# Fitting a minibinder to an alanine-rich helical surface

How does a protein grip a surface that offers so little to hold? Our site, on an ESX-1 secretion-associated protein from Mycobacteriales, was a helical face rich in alanine, with a bulky tryptophan and scattered charges. A 65-residue minibinder had to cover those small nonpolar groups while accommodating their polar neighbours. Every structure and outcome here was computed rather than measured.

The target: MSEDAPEDWSPVGVEKAIYKAVQSIAKGVGVCSDAHAAFLEADREFDRQFALKYGAENCAAHERKYKAQLETMDARAKRDAAEVAYQWARQRMRALEAELEALRSIGVSVRQAYQNAGRGEY

The starting binder: MSKEEKEAFKSTEKQIKKLKKIVKWLKDNFGDEFGKENVKALEKRVDQIEKNAKKKKKKVEEEEQ

Backbone model:
Amino acid sequence: MSEDAPEDWSPVGVEKAIYKAVQSIAKGVGVCSDAHAAFLEADREFDRQFALKYGAENCAAHERKYKAQLETMDARAKRDAAEVAYQWARQRMRALEAELEALRSIGVSVRQAYQNAGRGEY
Amino acid sequence: MSKEEKEAFKSTEKQIKKLKKIVKWLKDNFGDEFGKENVKALEKRVDQIEKNAKKKKKKVEEEEQ
């Protein structure tokens, strides 16, 4: 599995993989921005709903907090899901960038192997 | 339902739609089976959030009748 090129890693195959990674990264930039905005929006909505529910209660402050927590569990779940989606989108973008760098390095090795194989035919 | 309630449900539906688009990109761009399983779990969480939001909206609409 060293620098020799298996059939799966022909020069054309590597070029196709690079192109695919570049396209995924291009789309991912917008997705990460949208995911960040979606998390911030869900976070603000959770805060707004909690404040409304807390302020609507006429019981002791400790009890008001627990009631507001129960009544806003769905908004918190939405915020939490948005946060996870944002974190994974960021992590996936880092992985795609690393994959692209690896593919470029493989492409160099694949081209060298093909050039060396041609010379060895002599 | 009040104007505030209608706007809240509409905002929630819009946010869920955005979450679904993000999850779709994650599904399309994960390169290994472990990552795919994690994204499927997140998708189920988003689907449950949507189901709960629709159930709450339906209850409010029924109370107005």
């Amino acid at each position: 599995m060293s620098e020799d090129a298996p059939e799966d890693w022909s020069p054309v195959g590597v070029e196709k993989a690079i192109y695919k990674a570049v396209q995924s990264i291009a789309k991912g930039v917008g997705v990460c921005s949208d995911a960040h905005a979606a998390f911030l929006e869900a976070d603000r909505e959770f805060d707004r709903q909690f404040a409304l529910k807390y302020g609507a209660e006429n019981c002791a402050a400790h009890e008001r907090k627990y009631k507001a927590q129960l009544e806003t569990m769905d908004a918190r779940a939405k915020r939490d899901a948005a946060e996870v989606a944002y974190q994974w989108a960021r992590q996936r973008m880092r992985a795609l960038e690393a994959e692209l760098e690896a593919l470029r390095s493989i492409g160099v090795s694949v081209r060298q192997a093909y050039q060396n194989a041609g010379r060895g035919e002599y | 339902m009040s104007k505030e309630e209608k706007e809240a449900f509409k905002s929630t539906e819009k946010q869920i739609k955005k979450l679904k688009k993000i999850v779709k990109w994650l599904k399309d761009n994960f390169g290994d089976e472990f990552g795919k399983e994690n994204v499927k779990a997140l998708e189920k969480r988003v689907d449950q959030i949507e189901k709960n939001a629709k159930k709450k909206k339906k209850k409010v609409e029924e109370e107005e009748q």

A script chose the changes, building each candidate on the best design so far, which we will call the baseline.

## Ile22Asn/Leu26Asn/Asn38Trp

We begin mid-interface. Binder Ile22 lay against target Val31, Ala35 and Ala85. Binder Leu26 and Asn38 both met target Trp88, and the leucine also reached target Ala89.

Given these changes, the binder was predicted to bind far worse, and no reliable pose emerged. Placing polar amides against a nonpolar patch was a plausible cost, though the new tryptophan may have contributed.

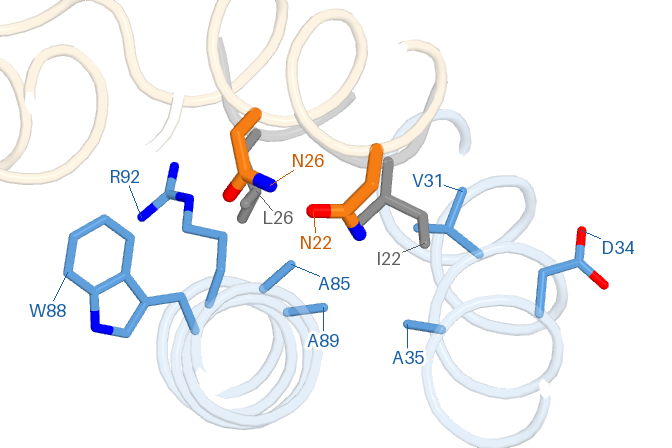
Ile22Asn/Leu26Asn laid onto the earlier pose near target Val31, Ala85 and Trp88, with old side chains gray, new ones orange and target residues blue. Here and below, any dashes link polar atoms that lie close in one sampled model; the text counts only contacts that most of the models share.

## Leu26Val/Val39Ile/Arg45Gln

Binder Leu26 and Val39 rested on target Trp88, while binder Arg45 grazed target Asp80, Ala81 and Val84.

When these changes entered the baseline, predicted binding was greatly weakened. The binder could not be placed with confidence. Perhaps valine, shorter and less comfortable in a helix, could not do the leucine's job.

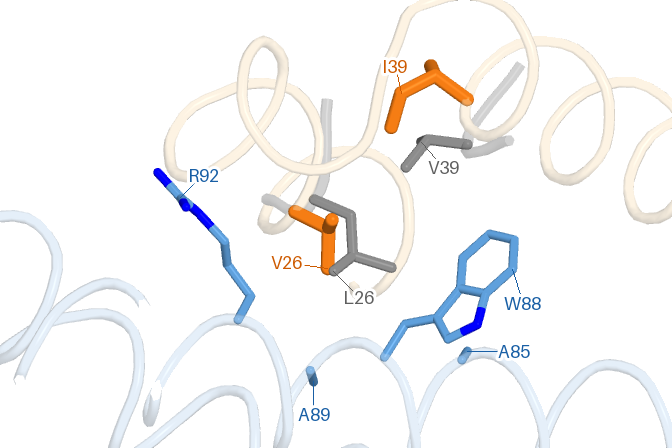
Leu26Val/Val39Ile overlaid on the earlier pose beside target Trp88 and Ala89.

## Gln15Phe/Ile22Ser/Ile49Trp

Binder Gln15 touched target Glu41 and hydrogen-bonded to target Lys78. Binder Ile22 covered the patch around target Val31, and binder Ile49 met target Ala77 and Lys78.

With this trio aboard, expected affinity fell steeply, leaving no dependable pose. Chemistry suggests several causes: phenylalanine cannot make glutamine's hydrogen bond, serine covers little nonpolar surface, and tryptophan needs room.

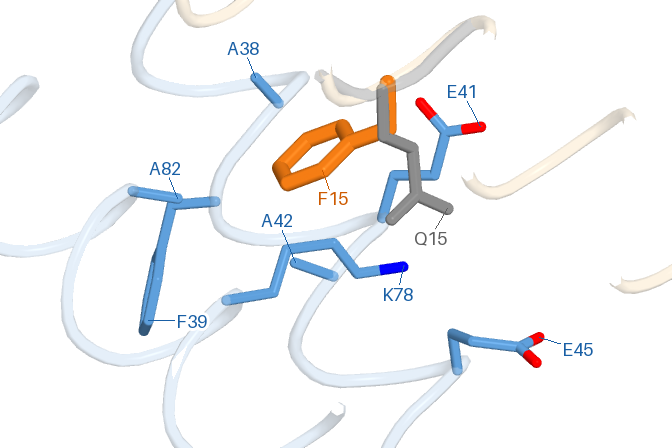
Gln15Phe overlaid on the earlier pose near target Glu41 and Lys78.

## Leu19Met/Glu33Asp/Ile49Val

Binder Leu19 sat on target Ala82, and binder Ile49 on target Ala77 and Lys78. Glu33, in the binder's loop, had no lasting partner.

Compared with the baseline, this candidate produced much looser modelled binding. The methionine added target Ala81, the valine kept isoleucine's partners, and the aspartate stayed free. Despite some gains elsewhere, binder Val39 and Leu42 lost target Trp88. These mixed shifts did not explain so large a drop.

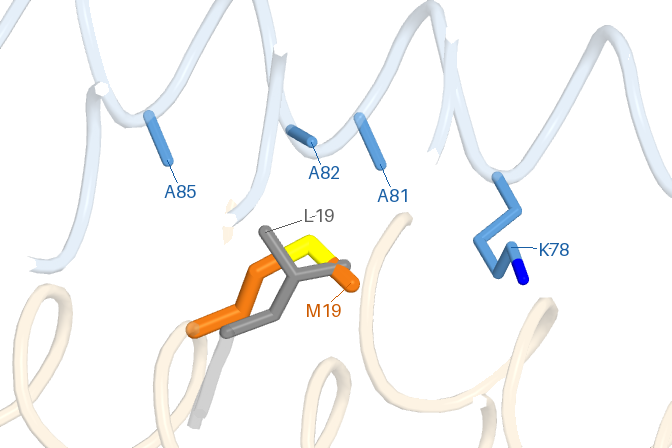
Leu19Met beside target Ala81 and Ala82.

## Leu19Ile/Leu26Met/Val39Asn

Three nonpolar contacts were involved here: binder Leu19 with target Ala82, and binder Leu26 and Val39 with target Trp88.

Note the prediction: affinity was sharply weakened. With no trustworthy pose, we can only infer that reshaping both leucines and adding an amide disturbed the binder's hydrophobic face.

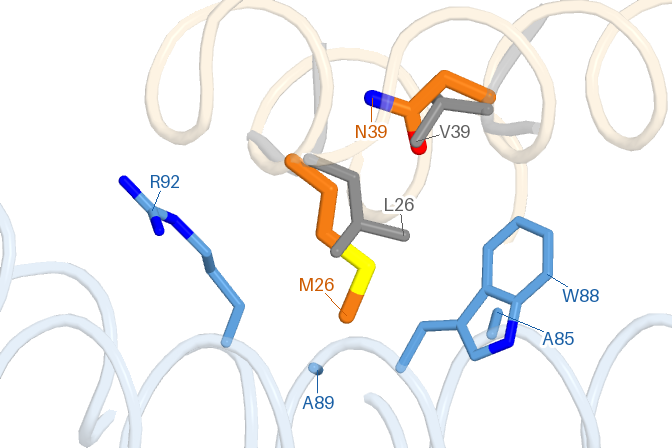
Leu26Met/Val39Asn overlaid on the earlier pose around target Trp88 and Ala89.

## Phe30Pro/Glu33Asp/Ile49Val

The baseline was still the starting design. In its loop, Phe30 brushed target Arg92 and Glu33 was unengaged, while its Ile49 leaned on target Ala77 and Lys78.

Given these changes, the binder was predicted to bind far better, and this became the baseline. The new residues kept much the same contacts. Binder Leu26 gained target Arg92, while binder Val39 and Leu42 lost target Trp88.

Those shifts had also appeared with Leu19Met/Glu33Asp/Ile49Val, so they did not explain the gain. The two candidates differed only at binder positions 19 and 30. Proline may have stiffened the loop usefully, methionine may have been harmful, or both.

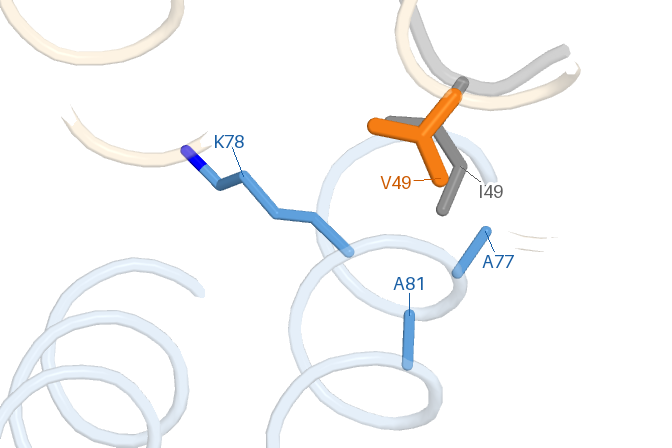
Ile49Val beside target Ala77, Lys78 and Ala81.

## Trp25Tyr/Gly31Ser/Gly35Val

Binder Trp25 spread across target Lys27, Gly28, Val31, Ala89, Arg92, Met93 and Leu96, and hydrogen-bonded to the backbone of target Ser24. In the binder's loop, Gly31 skimmed target Arg92, while binder Gly35 made no stable contact.

When these changes were introduced, computed binding was much weakened, and the binder moved. The tyrosine now met target Gly107 and Arg111, the serine target Glu15, and the valine target Glu15 and Tyr19. Losing the broad indole ring, or the flexible glycines, may have undermined the original fit.

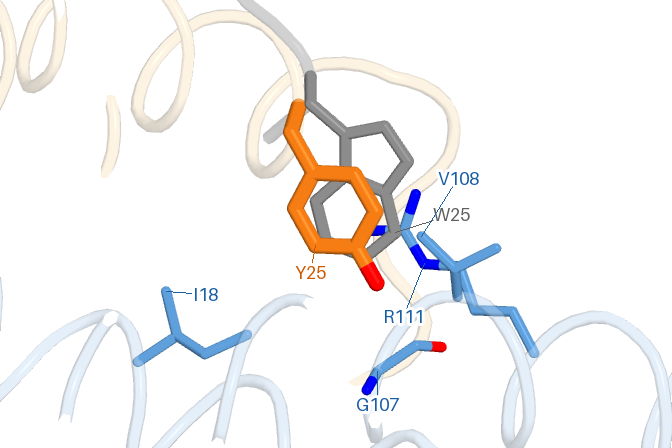
Trp25Tyr near target Gly107 and Arg111, with the old binder laid onto the new pose.

## Ile22Lys/Val39Glu/Asn52Ser

Binder Ile22 covered target Val31, Ala35 and Ala85, and binder Asn52 hydrogen-bonded to target Asp74. Binder Val39 now had no steady partner.

With the binder carrying these changes, predicted affinity plunged, and its placement was uncertain. Burying lysine's charge among methyl groups was a likely penalty, although the other changes were not tested apart.

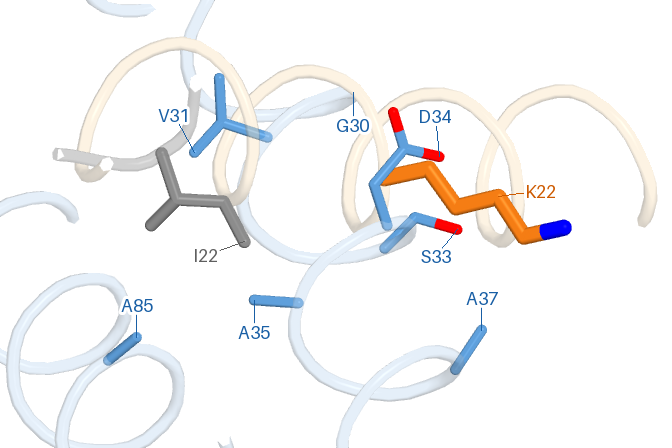
Ile22Lys overlaid on the earlier pose against target Val31, Ala35 and Ala85.

## Gln15His/Trp25Tyr/Val39Tyr

Binder Gln15 hydrogen-bonded to target Glu41 and Lys78, binder Trp25 lay over target Gly28 and its neighbours, and binder Val39 made no regular contact.

Against the baseline, these changes produced far looser predicted binding, without a convincing pose. Tyrosine is aromatic, but it may have matched neither tryptophan's breadth nor its hydrogen-bond geometry.

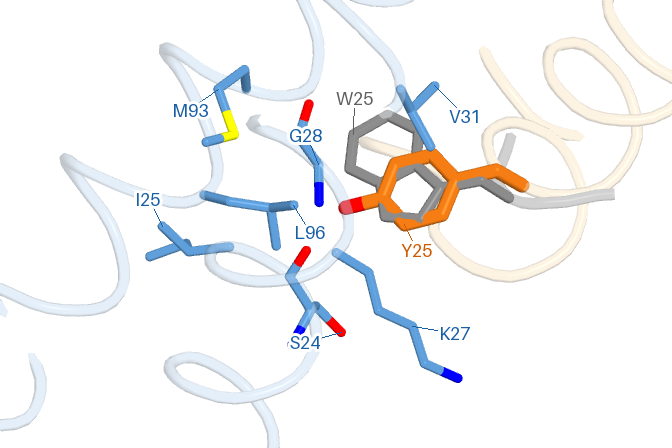
Trp25Tyr overlaid on the earlier pose near target Ser24, Gly28 and Met93.

## Pro30Phe/Phe34Pro/Val49Ile

This candidate restored two starting residues and moved the proline along the loop. Binder Pro30 had grazed target Arg92, binder Phe34 had rested on target Trp88, and binder Val49 on target Ala77 and Lys78.

The result to note was a large loss of modelled affinity. The restored phenylalanine reached target Trp88 and Arg92, and the isoleucine kept valine's partners. But binder Pro34 held no contact, and binder Leu26 exchanged target Arg92 for Ala89. Any benefit from proline seemed to depend on where it sat and what it displaced.

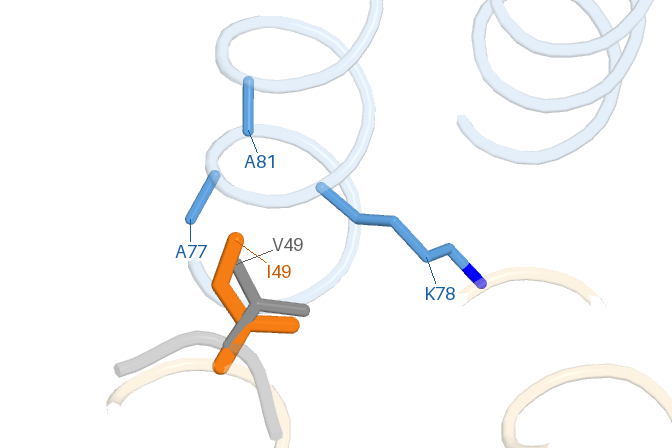
Val49Ile beside target Ala77 and Lys78.

## Thr12Ser/Asn29Gln/Arg45Lys

Binder Asn29 hydrogen-bonded to target Ser24, made a backbone hydrogen bond with target Arg92, and touched target Leu96. Binder Thr12 lightly met target Glu45 and Lys78, as binder Arg45 did target Asp80 and Ala81.

Given these conservative changes, the binder was expected to bind far worse. The serine gained a hydrogen bond to target Lys78, and the lysine skimmed target Val84. The glutamine still reached target Ser24 and Arg92 but lost the backbone bond and target Leu96. Its extra methylene may have spoiled a close fit.

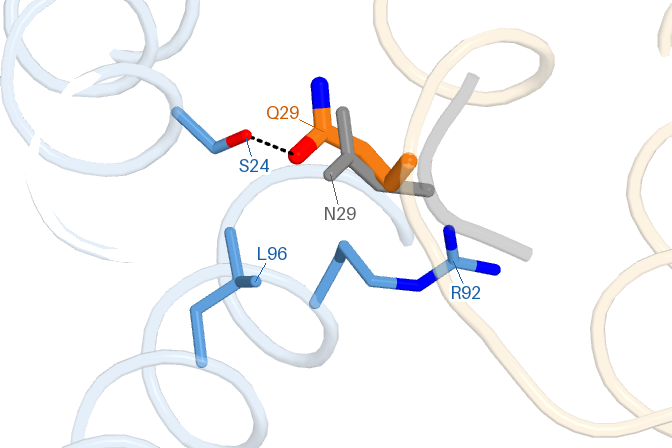
Asn29Gln among target Ser24, Arg92 and Leu96.

## Leu26Val/Asn38Leu/Leu42Phe

Binder Leu26 and Asn38 both contacted target Trp88, while binder Leu42 lay on target Ala81, Val84 and Ala85.

When these changes entered the baseline, predicted binding was severely weakened, and no pose was credible. Shrinking one leucine while enlarging another may have left the binder's face too uneven for this surface.

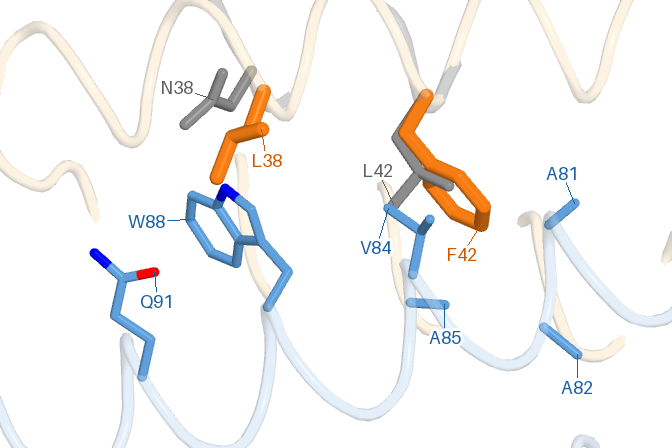
Asn38Leu/Leu42Phe near target Val84, Ala85 and Trp88.

## Ile22Met/Trp25Thr/Leu42Lys

Binder Ile22 and Trp25 shared target Val31, and binder Leu42 covered target Ala81, Val84 and Ala85.

With these three in place, computed affinity fell a long way, and the binding geometry was unresolved. Removing the large ring and putting a charge over alanines were both probable costs.

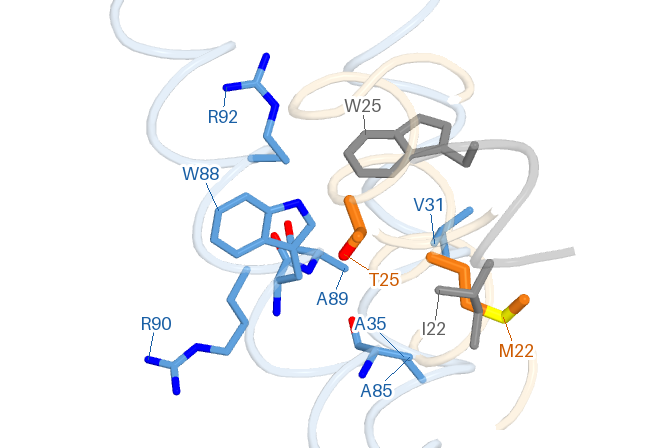
Ile22Met/Trp25Thr overlaid on the earlier pose near target Val31, Ala89 and Arg92.

## Gly35Ile/Asn38Asp/Arg45Gln

Binder Gly35 had no consistent partner, binder Asn38 touched target Trp88, and binder Arg45 just reached target Asp80 and Ala81.

Relative to the baseline, this set produced looser predicted binding, though the loss was less drastic than earlier ones. The isoleucine brushed target Trp88, the aspartate stayed against it, and the glutamine settled on target Ala81. The contacts showed no clear fault, but a carboxylate may have been unwelcome beside the electron-rich ring.

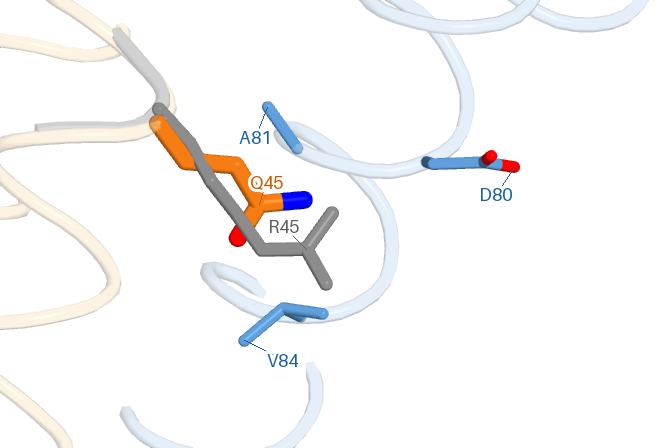
Arg45Gln beside target Asp80, Ala81 and Val84.

## Gln15Val/Ile22Ala/Arg45Gln

Binder Gln15 bridged target Glu41 and Lys78, binder Ile22 occupied the patch at target Val31, and binder Arg45 skirted target Asp80 and Ala81.

Note that predicted affinity was left about as it was, but in a different pose. The valine met target Glu97, the alanine target Leu100, and the glutamine target Ala26. The tie therefore said little about whether the original site tolerated smaller residues. The baseline stayed.

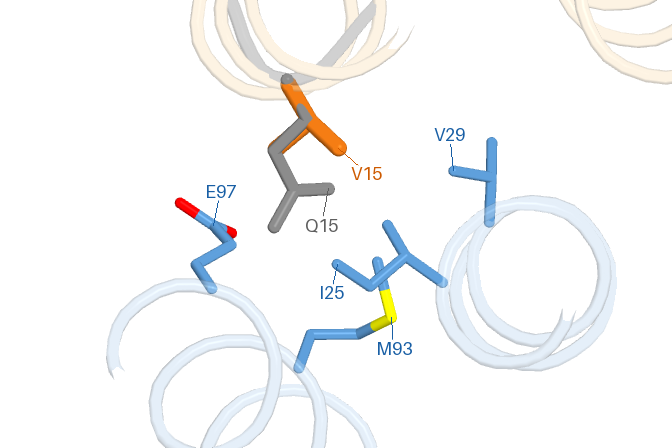
Gln15Val near target Met93 and Glu97, with the old binder laid onto the new pose.

## Ser11His/Gly35Leu/Asn38Lys

Binder Ser11 made glancing contact with target Glu41, binder Gly35 was unengaged, and binder Asn38 sat against target Trp88.

Given these changes, the binder was predicted to bind much worse. No firm pose was available to explain why. Still, every candidate that replaced binder Gly35 had lost ground, suggesting that the loop needed glycine's backbone freedom.

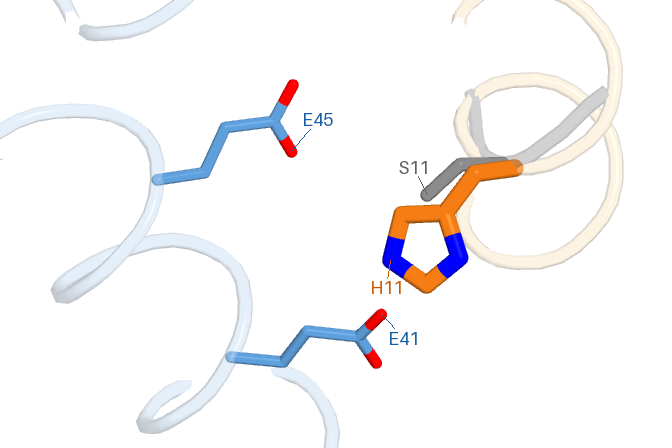
Ser11His overlaid on the earlier pose near target Glu41 and Glu45.

## Ile22Leu/Val39Ile/Asp47Lys

Binder Ile22 touched target Val31, Ala35 and Ala85, whereas binder Val39 and Asp47 had no persistent contacts.

When these changes were introduced, modelled binding was essentially unchanged, and they were not kept. The leucine retained those partners and added target Ala89, the new isoleucine grazed target Trp88, and the lysine stayed clear. Elsewhere, contacts were both gained and lost. The patch apparently accepted another branched hydrocarbon of the same size.

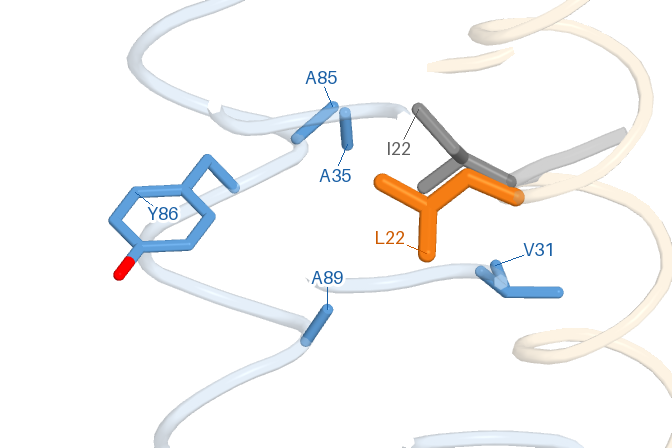
Ile22Leu among target Val31, Ala35, Ala85 and Ala89.

## Leu19Phe/Trp25Tyr/Asn38Phe

Binder Leu19 rested on target Ala81 and Ala82, binder Trp25 spanned the surface between target Gly28 and Met93, and binder Asn38 met target Trp88.

With the binder carrying these aromatics, expected affinity dropped heavily, and no pose could be trusted. Every replacement of binder Trp25 had now accompanied a large loss, pointing to a need for the indole, though none was tested alone.

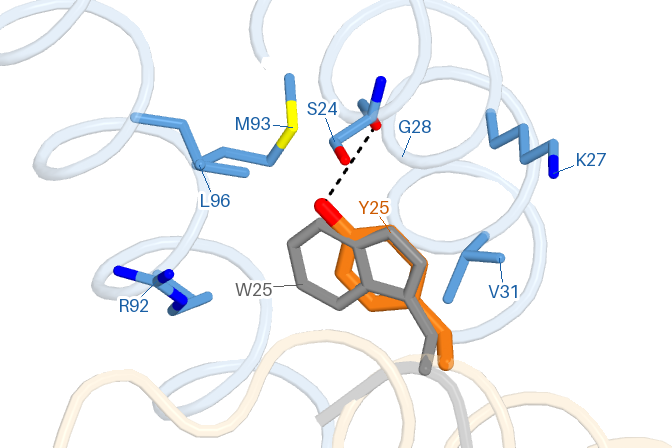
Trp25Tyr near target Ser24, Gly28, Arg92 and Met93.

## Ile22Val/Asn38Lys/Arg45Gln

Binder Ile22 lay on target Val31, Ala35 and Ala85, binder Asn38 on target Trp88, and binder Arg45 at the edge of target Asp80 and Ala81.

Compared with the baseline, these changes produced tighter predicted binding, and all were carried forward. The valine kept target Val31 and Ala85, the lysine lay against target Trp88, and the glutamine on target Ala81. Binder Gln15 and Lys18 both gained target Ala38, although the former lost its hydrogen bond to target Glu41.

The smaller valine may have let the helix settle closer, and lysine can pair favorably with an aromatic ring. Yet Asn38Lys and Arg45Gln had each appeared in losing candidates, so the credit belonged to the combination.

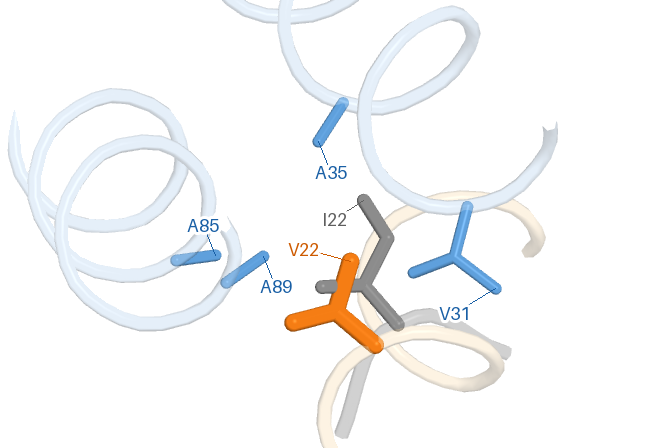
Ile22Val beside target Val31, Ala35 and Ala85.

## What this target wants from a binder

That candidate was the overall best, predicted to bind far better than the start, with a confidently modelled interface. It carried Ile22Val/Phe30Pro/Glu33Asp/Asn38Lys/Arg45Gln/Ile49Val.

Its sequence: MSKEEKEAFKSTEKQIKKLKKVVKWLKDNPGDDFGKEKVKALEKQVDQVEKNAKKKKKKVEEEEQ

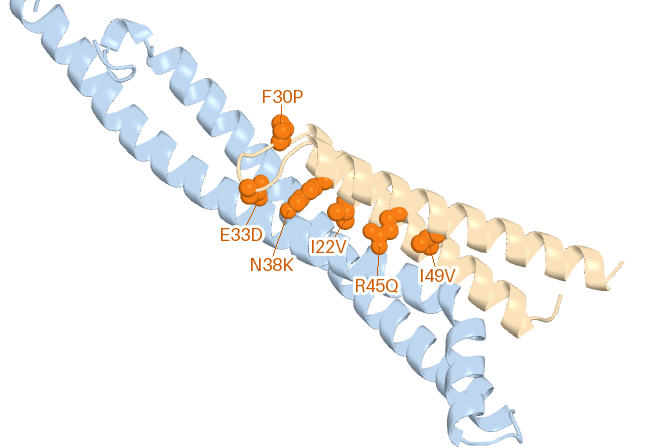
The whole final complex, with the target pale blue, the binder pale orange and side chains differing from the start as orange spheres.

So what should we take away? Changes always came in threes, so lessons about single positions remain inferences. The predictions favored tryptophan at binder position 25, spread over target Gly28 and its surroundings. Along the alanine-rich face they favored branched hydrocarbons: leucine at binder positions 19, 26 and 42, and valine at 22 and 49, with isoleucine or leucine also tolerated at 22.

Around that core, they favored binder Phe34 and Lys38 against target Trp88, and binder Gln45 on target Ala81. The preferred binder loop held Pro30, kept its glycines, and offered Asn29 to target Ser24 and Asp33 to a salt bridge with target Arg92. At the other end, binder Thr12 and Gln15 hydrogen-bonded to target Lys78, and binder Asn52 to target Asp74.

The predictions argued against polar or charged side chains at binder positions 22, 26 and 42, new aromatic bulk over the target's alanines, and replacing binder Trp25, Asn29, Phe34 or Gly35.